Substitutions in an antibody Fv against a TIGR02450 family Trp-rich protein

The target was a TIGR02450 family Trp-rich protein from Nitrosomonadales: MNSLKRVTSPKKLLMSKWTAVSPSHKEKHFIVTKLVMPALHNQVIEHIEVEAVHSKRSQSIPLQQLNDTTIWSQGWV

Starting Fv, numbered sequentially along each chain: VH: EVQLQQSGPELVKPGASVKMSCKASGYTFTDYDMNWVKQSHGKSLEWIGRINLRLGRKFYNQKFKGKATLTVDKSSRTAHMELRSLTSADSALYFCVRRDLDLPRDERYWGQGTTVTVSS VL: DILLTQSPAILSVSPGERVSFSCRASQSGNQVPHWYQQRTNGSPRLVIKYANILESGIPSRFSGSGSGTDFTLSINSVESEDIADYYCQQTHDGLVTFGGGTKLEIK

Modelled complex:
């Protein structure tokens, strides 16, 4: 597993596929569905929404969390 | 709320081993890793390794392989760390650190620390 | 391994001043650092995660910035409760490393 170049541009994350390394709630596979825009300023994007394939449940996470190989594996595996 | 209770201080002789414990309290369904961190006199922090509480999967800092052994007792929800062949360099404050793996939570809970003093 | 260098070792400021803590990585890693505060006789606590996200319950006077190899924690108006040691922490290939810390003092 090599994750060193996961997040280089927020816009490239849309529709990308991810696997939770330690899945909970039977939610193993995810898709990035949204870039969460800053509310009031031209600030950088800090959060994304991920949707679990199985449950369709969506959650907002820090986009830099995708670089954490203890939480995420790139792709569906 | 999650609280971590670590075992009490240890005064030990060089060459001995010590085994310390870290027990989580509070309600949780979350999968988590228990990490261990050494804090030396200069206040430097060194990560020792982690063990997944549910699966027992381990990952060590190479510096601590052969020195530290991480285990879990799932029935008591207690994590243990054993340090072997103690020297004065092992005198330090040792924290357990629980990292919840549930999304979107990336919560980290630190124990109060266990002091190990290796007397010459 | 990625080495994290924090400078300076000690920051001495007056109440109300802005202060910045530096964390420099020896190479660009696959994660951005987190920042911890440790008060005397306390355990570390997370104040900034993923370089610039304020942890819940942490005063808004704290902020984080930086990219690549250079990262900064800032307090825009220092209060006496902010006296502590501050550490940056990064994970690279599953290995966790901490910076050497910066002590914040009040003059």
């Amino acid at each position: 597993m090599n994750s060193l170049k996961r997040v280089t541009s927020p816009k490239k994350l849309l529709m990308s596929k991810w696997t939770a390394v330690s899945p909970s709630h039977k939610e193993k596979h995810f898709i990035v569905t949204k870039l969460v825009m800053p509310a009031l300023h031209n600030q950088v994007i800090e959060h994304i929404e991920v949707e679990a394939v199985h449950s369709k449940r969506s959650q907002s996470i820090p986009l830099q969390q995708l670089n954490d190989t203890t939480i995420w594996s790139q792709g569906w595996v | 709320e999650v609280q971590l209770q670590q075992s009490g201080p240890e005064l030990v002789k060089p060459g001995a081993s010590v085994k310390m414990s870290c027990k989580a309290s509070g309600y949780t369904f979350t999968d988590y890793d228990m990490n261990w961190v050494k804090q030396s006199h200069g206040k430097s922090l060194e990560w020792i390794g982690r063990i997944n509480l549910r699966l027992g999967r381990k990952f060590y800092n190479q510096k601590f392989k052969g020195k530290a052994t991480l285990t879990v007792d799932k029935s008591s929800r207690t994590a243990h760390m054993e340090l072997r062949s103690l020297t004065s360099a092992d005198s330090a404050l040792y924290f357990c650190v629980r990292r919840d793996l549930d999304l979107p939570r990336d919560e980290r809970y630190w124990g109060q620390g266990t002091t190990v003093t290796v007397s010459s | 391994d990625i080495l994290l260098t924090q400078s300076p070792a000690i920051l001495s400021v007056s109440p109300g001043e802005r202060v910045s803590f530096s964390c420099r990585a020896s190479q660009s890693g696959n994660q951005v650092p987190h920042w911890y505060q440790q008060r005397t006789n306390g355990s570390p606590r997370l104040v900034i995660k993923y370089a610039n996200i304020l942890e819940s319950g942490i005063p808004s006077r704290f902020s984080g910035s930086g990219s690549g190899t250079d990262f900064t924690l800032s307090i825009n108006s220092v209060e006496s409760e902010d006296i502590a040691d501050y550490y940056c922490q990064q994970t690279h290939d599953g290995l966790v490393t901490f910076g050497g810390g910066t002590k914040l003092e009040i003059k």

All structures were computer models, and every effect on binding was predicted from them rather than measured.

The first variant, light-chain Gln31→His with Tyr50→Gln, was computed to be strongly unfavorable relative to the starting design, which remained the incumbent. Gln31 in CDR-L1 had rested against target Asn67 and Asp68, and Tyr50 in CDR-L2 against target Pro62, Gln64 and Gln65. The variant could not be placed reliably on the target, and neither substitution could be singled out.

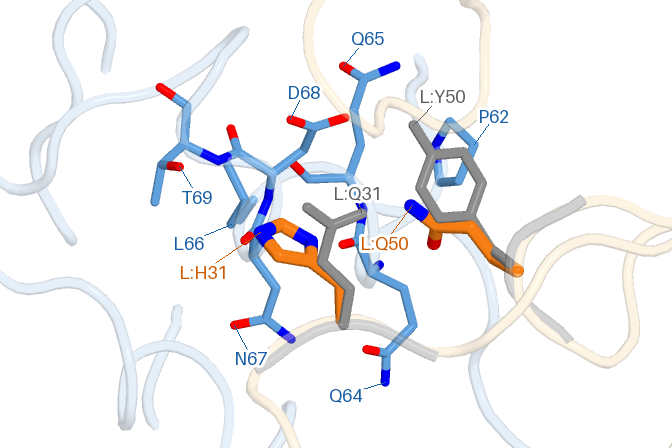
Light-chain Tyr50→Gln and Gln31→His overlaid on the incumbent's pose near target Pro62, Gln64, Asn67 and Asp68, with old side chains gray, new ones orange and target residues blue. Only one of the repeated predictions is pictured each time, with dashes for its possible hydrogen bonds; some don't hold up in repeat predictions, and the text doesn't count them.

Light-chain Tyr50→Trp, Ile53→Leu and Asp93→Glu were together computed to be unfavorable. Ile53 had lain beside Tyr50, against target His47 and Pro62, while Asp93 in CDR-L3 had no stable contact. Although each replacement preserved chemical class, the binding mode became uncertain, suggesting that shape may matter around target Pro62.

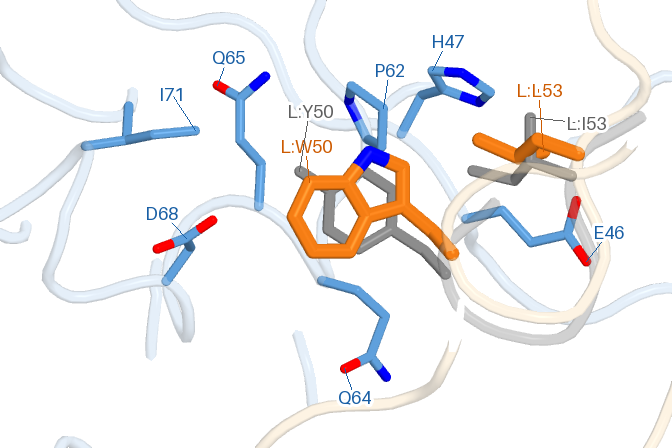
Light-chain Tyr50→Trp and Ile53→Leu with target His47, Pro62, Gln64 and Gln65.

Combining heavy-chain Arg99→Ile and Asp102→Glu with light-chain Val32→Tyr was computed to be highly unfavorable. In CDR-H3, Arg99 had formed a salt bridge with target Asp68, hydrogen-bonded to Thr70 and leaned on Ile71, and Asp102 had hydrogen-bonded to target Ser24. Light-chain Val32 had touched target Gln64. No dependable pose emerged. Isoleucine cannot supply arginine's polar interactions, though crowding by the tyrosine might also have contributed.

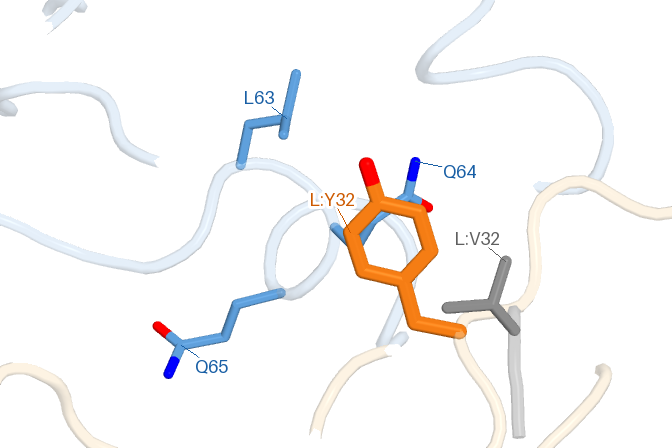
Light-chain Val32→Tyr overlaid on the incumbent's pose near target Leu63, Gln64 and Gln65.

On its own, heavy-chain Arg99→Asn was computed to be strongly unfavorable. Again the complex could not be modelled with confidence. Asparagine is polar but short and uncharged, so arginine's reach and its charge pairing with target Asp68 were probably what mattered.

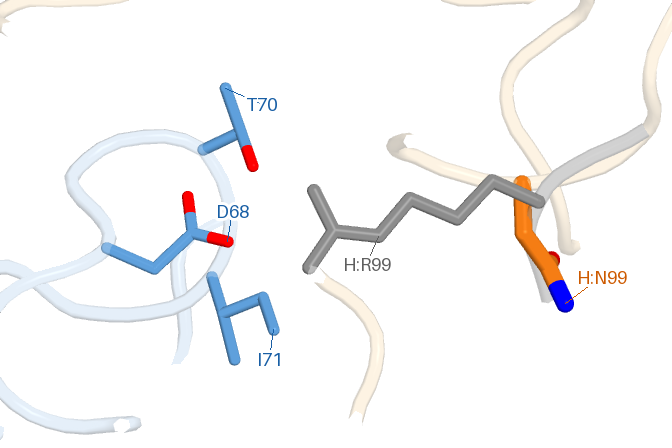
Heavy-chain Arg99→Asn overlaid on the incumbent's pose near target Asp68, Thr70 and Ile71.

Heavy-chain Asn52→Arg and Asp102→Ser with light-chain Asn30→Asp were computed to be roughly neutral and were not kept. Position 52 in CDR-H2 only grazed the target with either side chain. Ser102 lost the hydrogen bond to target Ser24, and Asp30 gave up both packing against target Leu4 and a backbone hydrogen bond to Asn67. Heavy-chain Arg99 slipped off target Ile71, but a new bond from heavy-chain Asp31 to target Ser22 may have offset these losses.

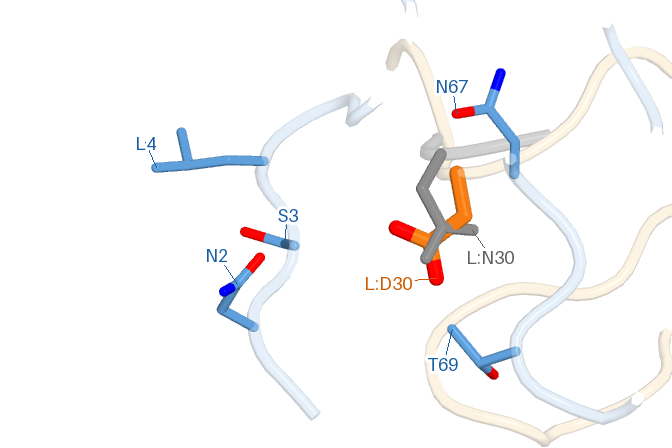
Light-chain Asn30→Asp with target Ser3, Leu4 and Asn67.

The pairing of heavy-chain Asp106→Gly with light-chain Ile53→Val was computed to be markedly unfavorable. Asp106 had only brushed target Gln65 and Ile71, and the variant's placement was unresolved. Glycine may have loosened CDR-H3, or the shorter valine may have covered target His47 and Pro62 less well.

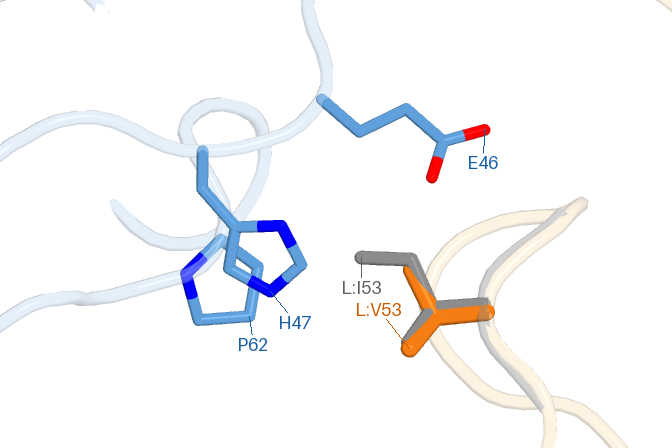
Light-chain Ile53→Val overlaid on the incumbent's pose near target Glu46, His47 and Pro62.

Light-chain Tyr50→Arg alone was computed to be very unfavorable. It yielded no trustworthy pose. A flat aromatic ring can lie against proline and glutamine side chains, and flexible, charged arginine was presumably a poor replacement over target Pro62, Gln64 and Gln65.

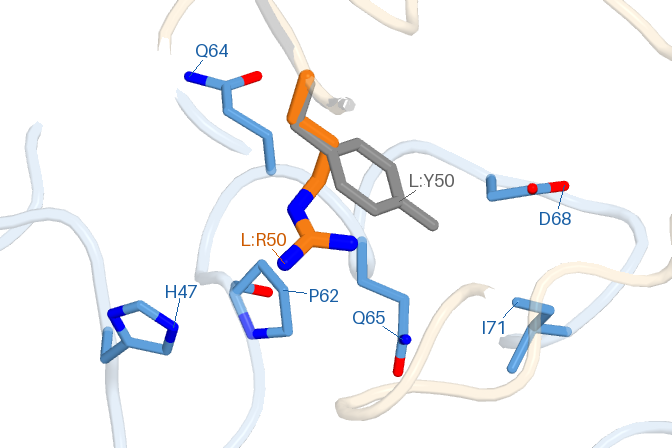
Light-chain Tyr50→Arg overlaid on the incumbent's pose near target Pro62, Gln64 and Gln65.

Heavy-chain Asp31→Asn was computed to be favorable, and this variant became the incumbent. In CDR-H1, aspartate had merely skimmed target Ser22, whereas asparagine hydrogen-bonded to the Ser22 backbone and to Ser24. An amide can donate hydrogen bonds as well as accept them, which likely suited the exposed carbonyls and hydroxyls of this target loop. Heavy-chain Leu103 also shifted from target Phe30 to Ile71.

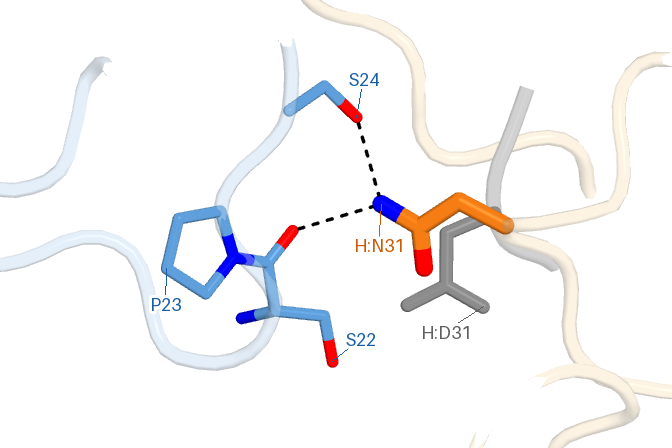
Heavy-chain Asp31→Asn with target Ser22, Pro23 and Ser24.

Heavy-chain Asp102→Glu with light-chain Asn30→Gly and Asn52→Thr was computed to be favorable, and all three were carried forward. Glu102 kept the hydrogen bond to target His25 that Asp102 made in the incumbent. Gly30 shed contacts with target Leu4 and Lys5 but retained the backbone bond to Asn67. In CDR-L2, Thr52 turned a glancing contact with target Glu46 into a hydrogen bond, as suits a hydroxyl facing a carboxylate. Heavy-chain Arg57 also bonded to target Ser22, and heavy-chain Leu103 returned to target Phe30. No substitution could be credited individually.

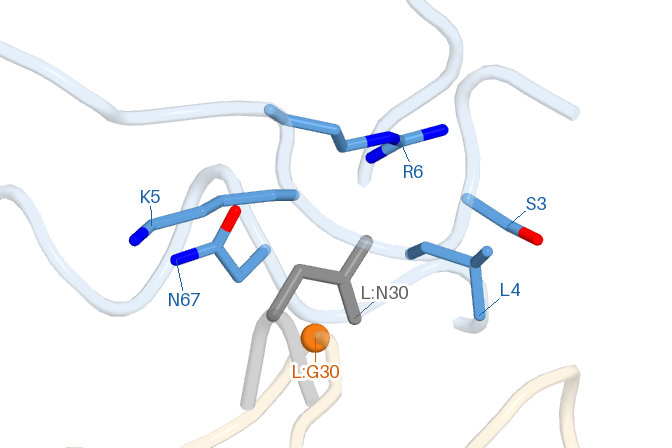
Light-chain Asn30→Gly with target Leu4, Lys5 and Asn67.

Reverting heavy-chain Glu102→Asp alongside light-chain Gly30→Gln was computed to make little difference, so the incumbent stood. The hydrogen bonds from these positions to target His25 and Asn67 faded to marginal contacts, and heavy-chain Arg57 lost its bond to target Ser22. These bonds therefore seemed dispensable, and both positions fairly tolerant.

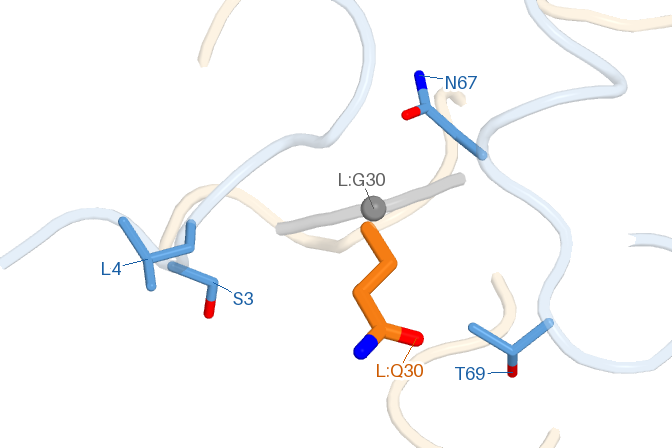
Light-chain Gly30→Gln with target Leu4, Asn67 and Thr69.

Heavy-chain Phe29→Pro and Arg50→Gly were computed to be about neutral and were not adopted. Phe29 in CDR-H1 had lightly touched target Ser24, Arg50 in CDR-H2 had rested on target Thr70, and neither replacement made a lasting contact. Heavy-chain Asn31 traded a bond to the target Pro23 backbone for closer engagement of Ser22, which heavy-chain Arg57 released. The discarded contacts appeared to be peripheral.

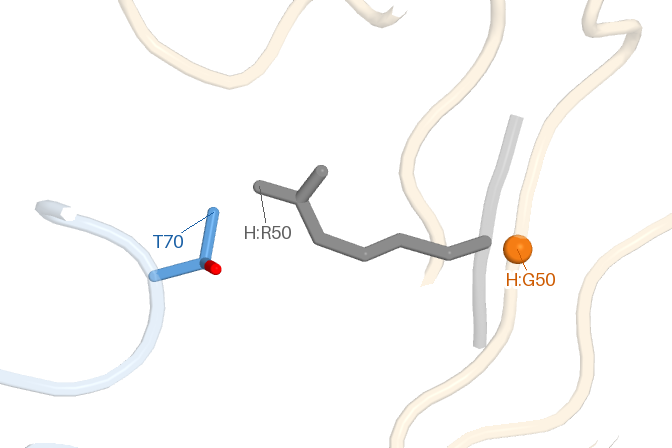
Heavy-chain Arg50→Gly with target Thr70.

A variant carrying heavy-chain Arg54→Tyr, Arg99→Thr and Leu103→Gln was computed to be strongly unfavorable. Arg54 in CDR-H2 had hydrogen-bonded to the target Pro23 backbone, and Leu103 had made hydrophobic contact with target Phe30 and Trp72. No credible pose was found. Given the earlier result with asparagine, losing Arg99 could have sufficed, although glutamine also seems ill suited to that aromatic patch.

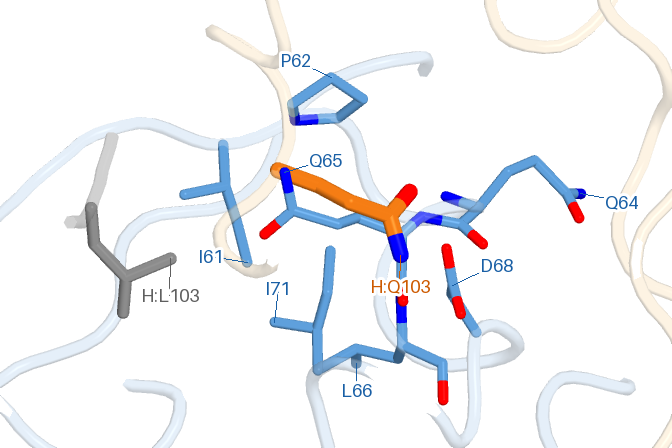
Heavy-chain Leu103→Gln overlaid on the incumbent's pose near target Ile61, Gln65 and Ile71.

The single substitution light-chain Tyr50→Met was computed to be highly unfavorable. Methionine still lay against target Pro62, Gln64 and Gln65, but neighboring light-chain Thr52 and Ile53 lost their hold on target Glu46, while light-chain His92 gained a hydrogen bond to target Ser3. These shifts did not fully explain so large a penalty. The rigid ring may both fill the site and help position CDR-L2.

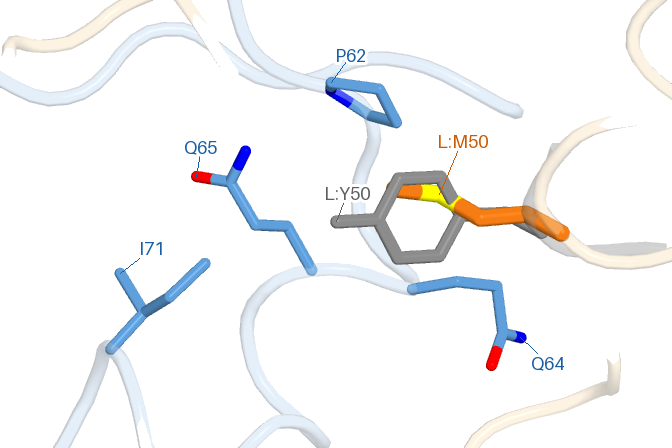
Light-chain Tyr50→Met with target Pro62, Gln64 and Gln65.

Heavy-chain Pro104→Gln with light-chain Leu95→Val was computed to be favorable and gave a new incumbent. Gln104 sat against target Gln59 as proline had, and position 95 in CDR-L3 had no persistent contact before or after. The gains lay nearby, where the heavy-chain Leu103 backbone and Asp106 formed hydrogen bonds with target Gln65. Removing proline may have let CDR-H3 settle closer, although an indirect effect of valine could not be excluded.

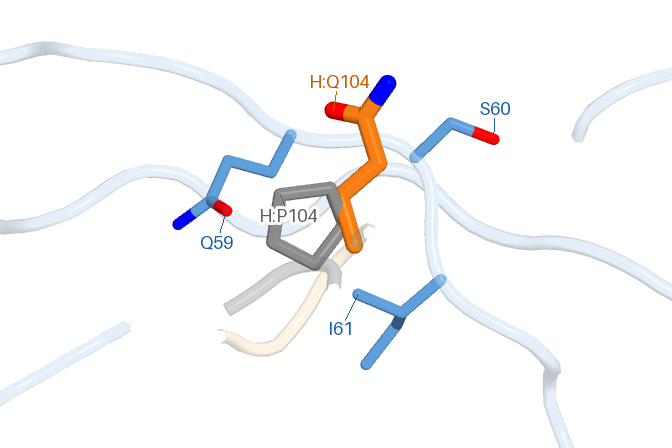
Heavy-chain Pro104→Gln with target Gln59, Ser60 and Ile61.

Heavy-chain Asp33→Leu and Glu107→Thr with light-chain Glu55→Ile were computed to be unfavorable and were not retained. None of these positions, in CDR-H1, CDR-H3 and CDR-L2 respectively, engaged the target consistently in either form. However, heavy-chain Leu103 lost target Phe30, Trp72 and Gln65 and bonded to Gln59 instead, while heavy-chain Gln104 took over Gln65 and Trp72. The acidic residues may have helped hold CDR-H3 in place.

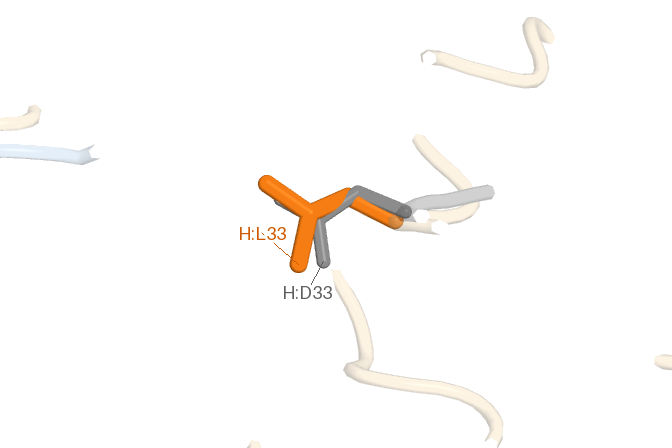
Heavy-chain Asp33→Leu, with no target residue near enough to be drawn.

The best design overall carried heavy-chain Asp31→Asn, Asp102→Glu and Pro104→Gln with light-chain Asn30→Gly, Asn52→Thr and Leu95→Val. It was computed to be far more favorable than the start, with moderate confidence in the modelled interface.

Its sequence was: VH: EVQLQQSGPELVKPGASVKMSCKASGYTFTNYDMNWVKQSHGKSLEWIGRINLRLGRKFYNQKFKGKATLTVDKSSRTAHMELRSLTSADSALYFCVRRDLELQRDERYWGQGTTVTVSS VL: DILLTQSPAILSVSPGERVSFSCRASQSGGQVPHWYQQRTNGSPRLVIKYATILESGIPSRFSGSGSGTDFTLSINSVESEDIADYYCQQTHDGVVTFGGGTKLEIK

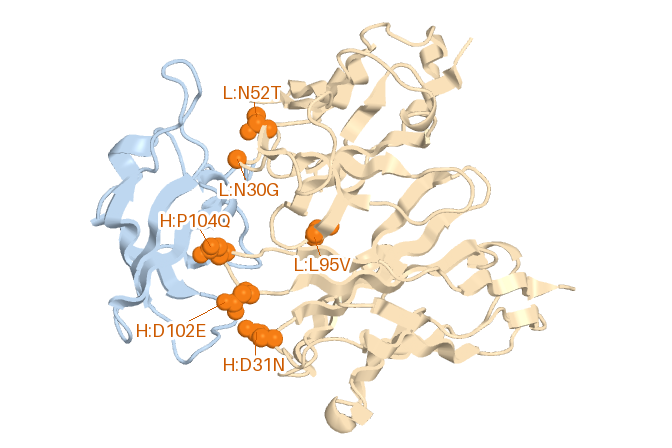
The final complex, with the target pale blue, the binder pale orange and side chains differing from the start as orange spheres.

The predictions favored an interface anchored by heavy-chain Arg99, long and positively charged, at target Asp68 and Thr70, and by the light-chain Tyr50 ring over target Pro62, Gln64 and Gln65. They also favored an amide at heavy-chain 31 facing target Ser22 to Ser24. Less directly, since these were changed only in combinations, they supported hydrophobic residues at heavy-chain 103 against target Phe30 and Trp72 and at light-chain 53 against target His47 and Pro62, a hydroxyl at light-chain 52 for target Glu46, and glutamine over proline at heavy-chain 104. Heavy-chain 102 and light-chain 30 appeared more permissive. The predictions argued against replacing either anchor, even with a residue that touched the same surface, and against jointly removing the acidic side chains at heavy-chain 33 and 107 and light-chain 55.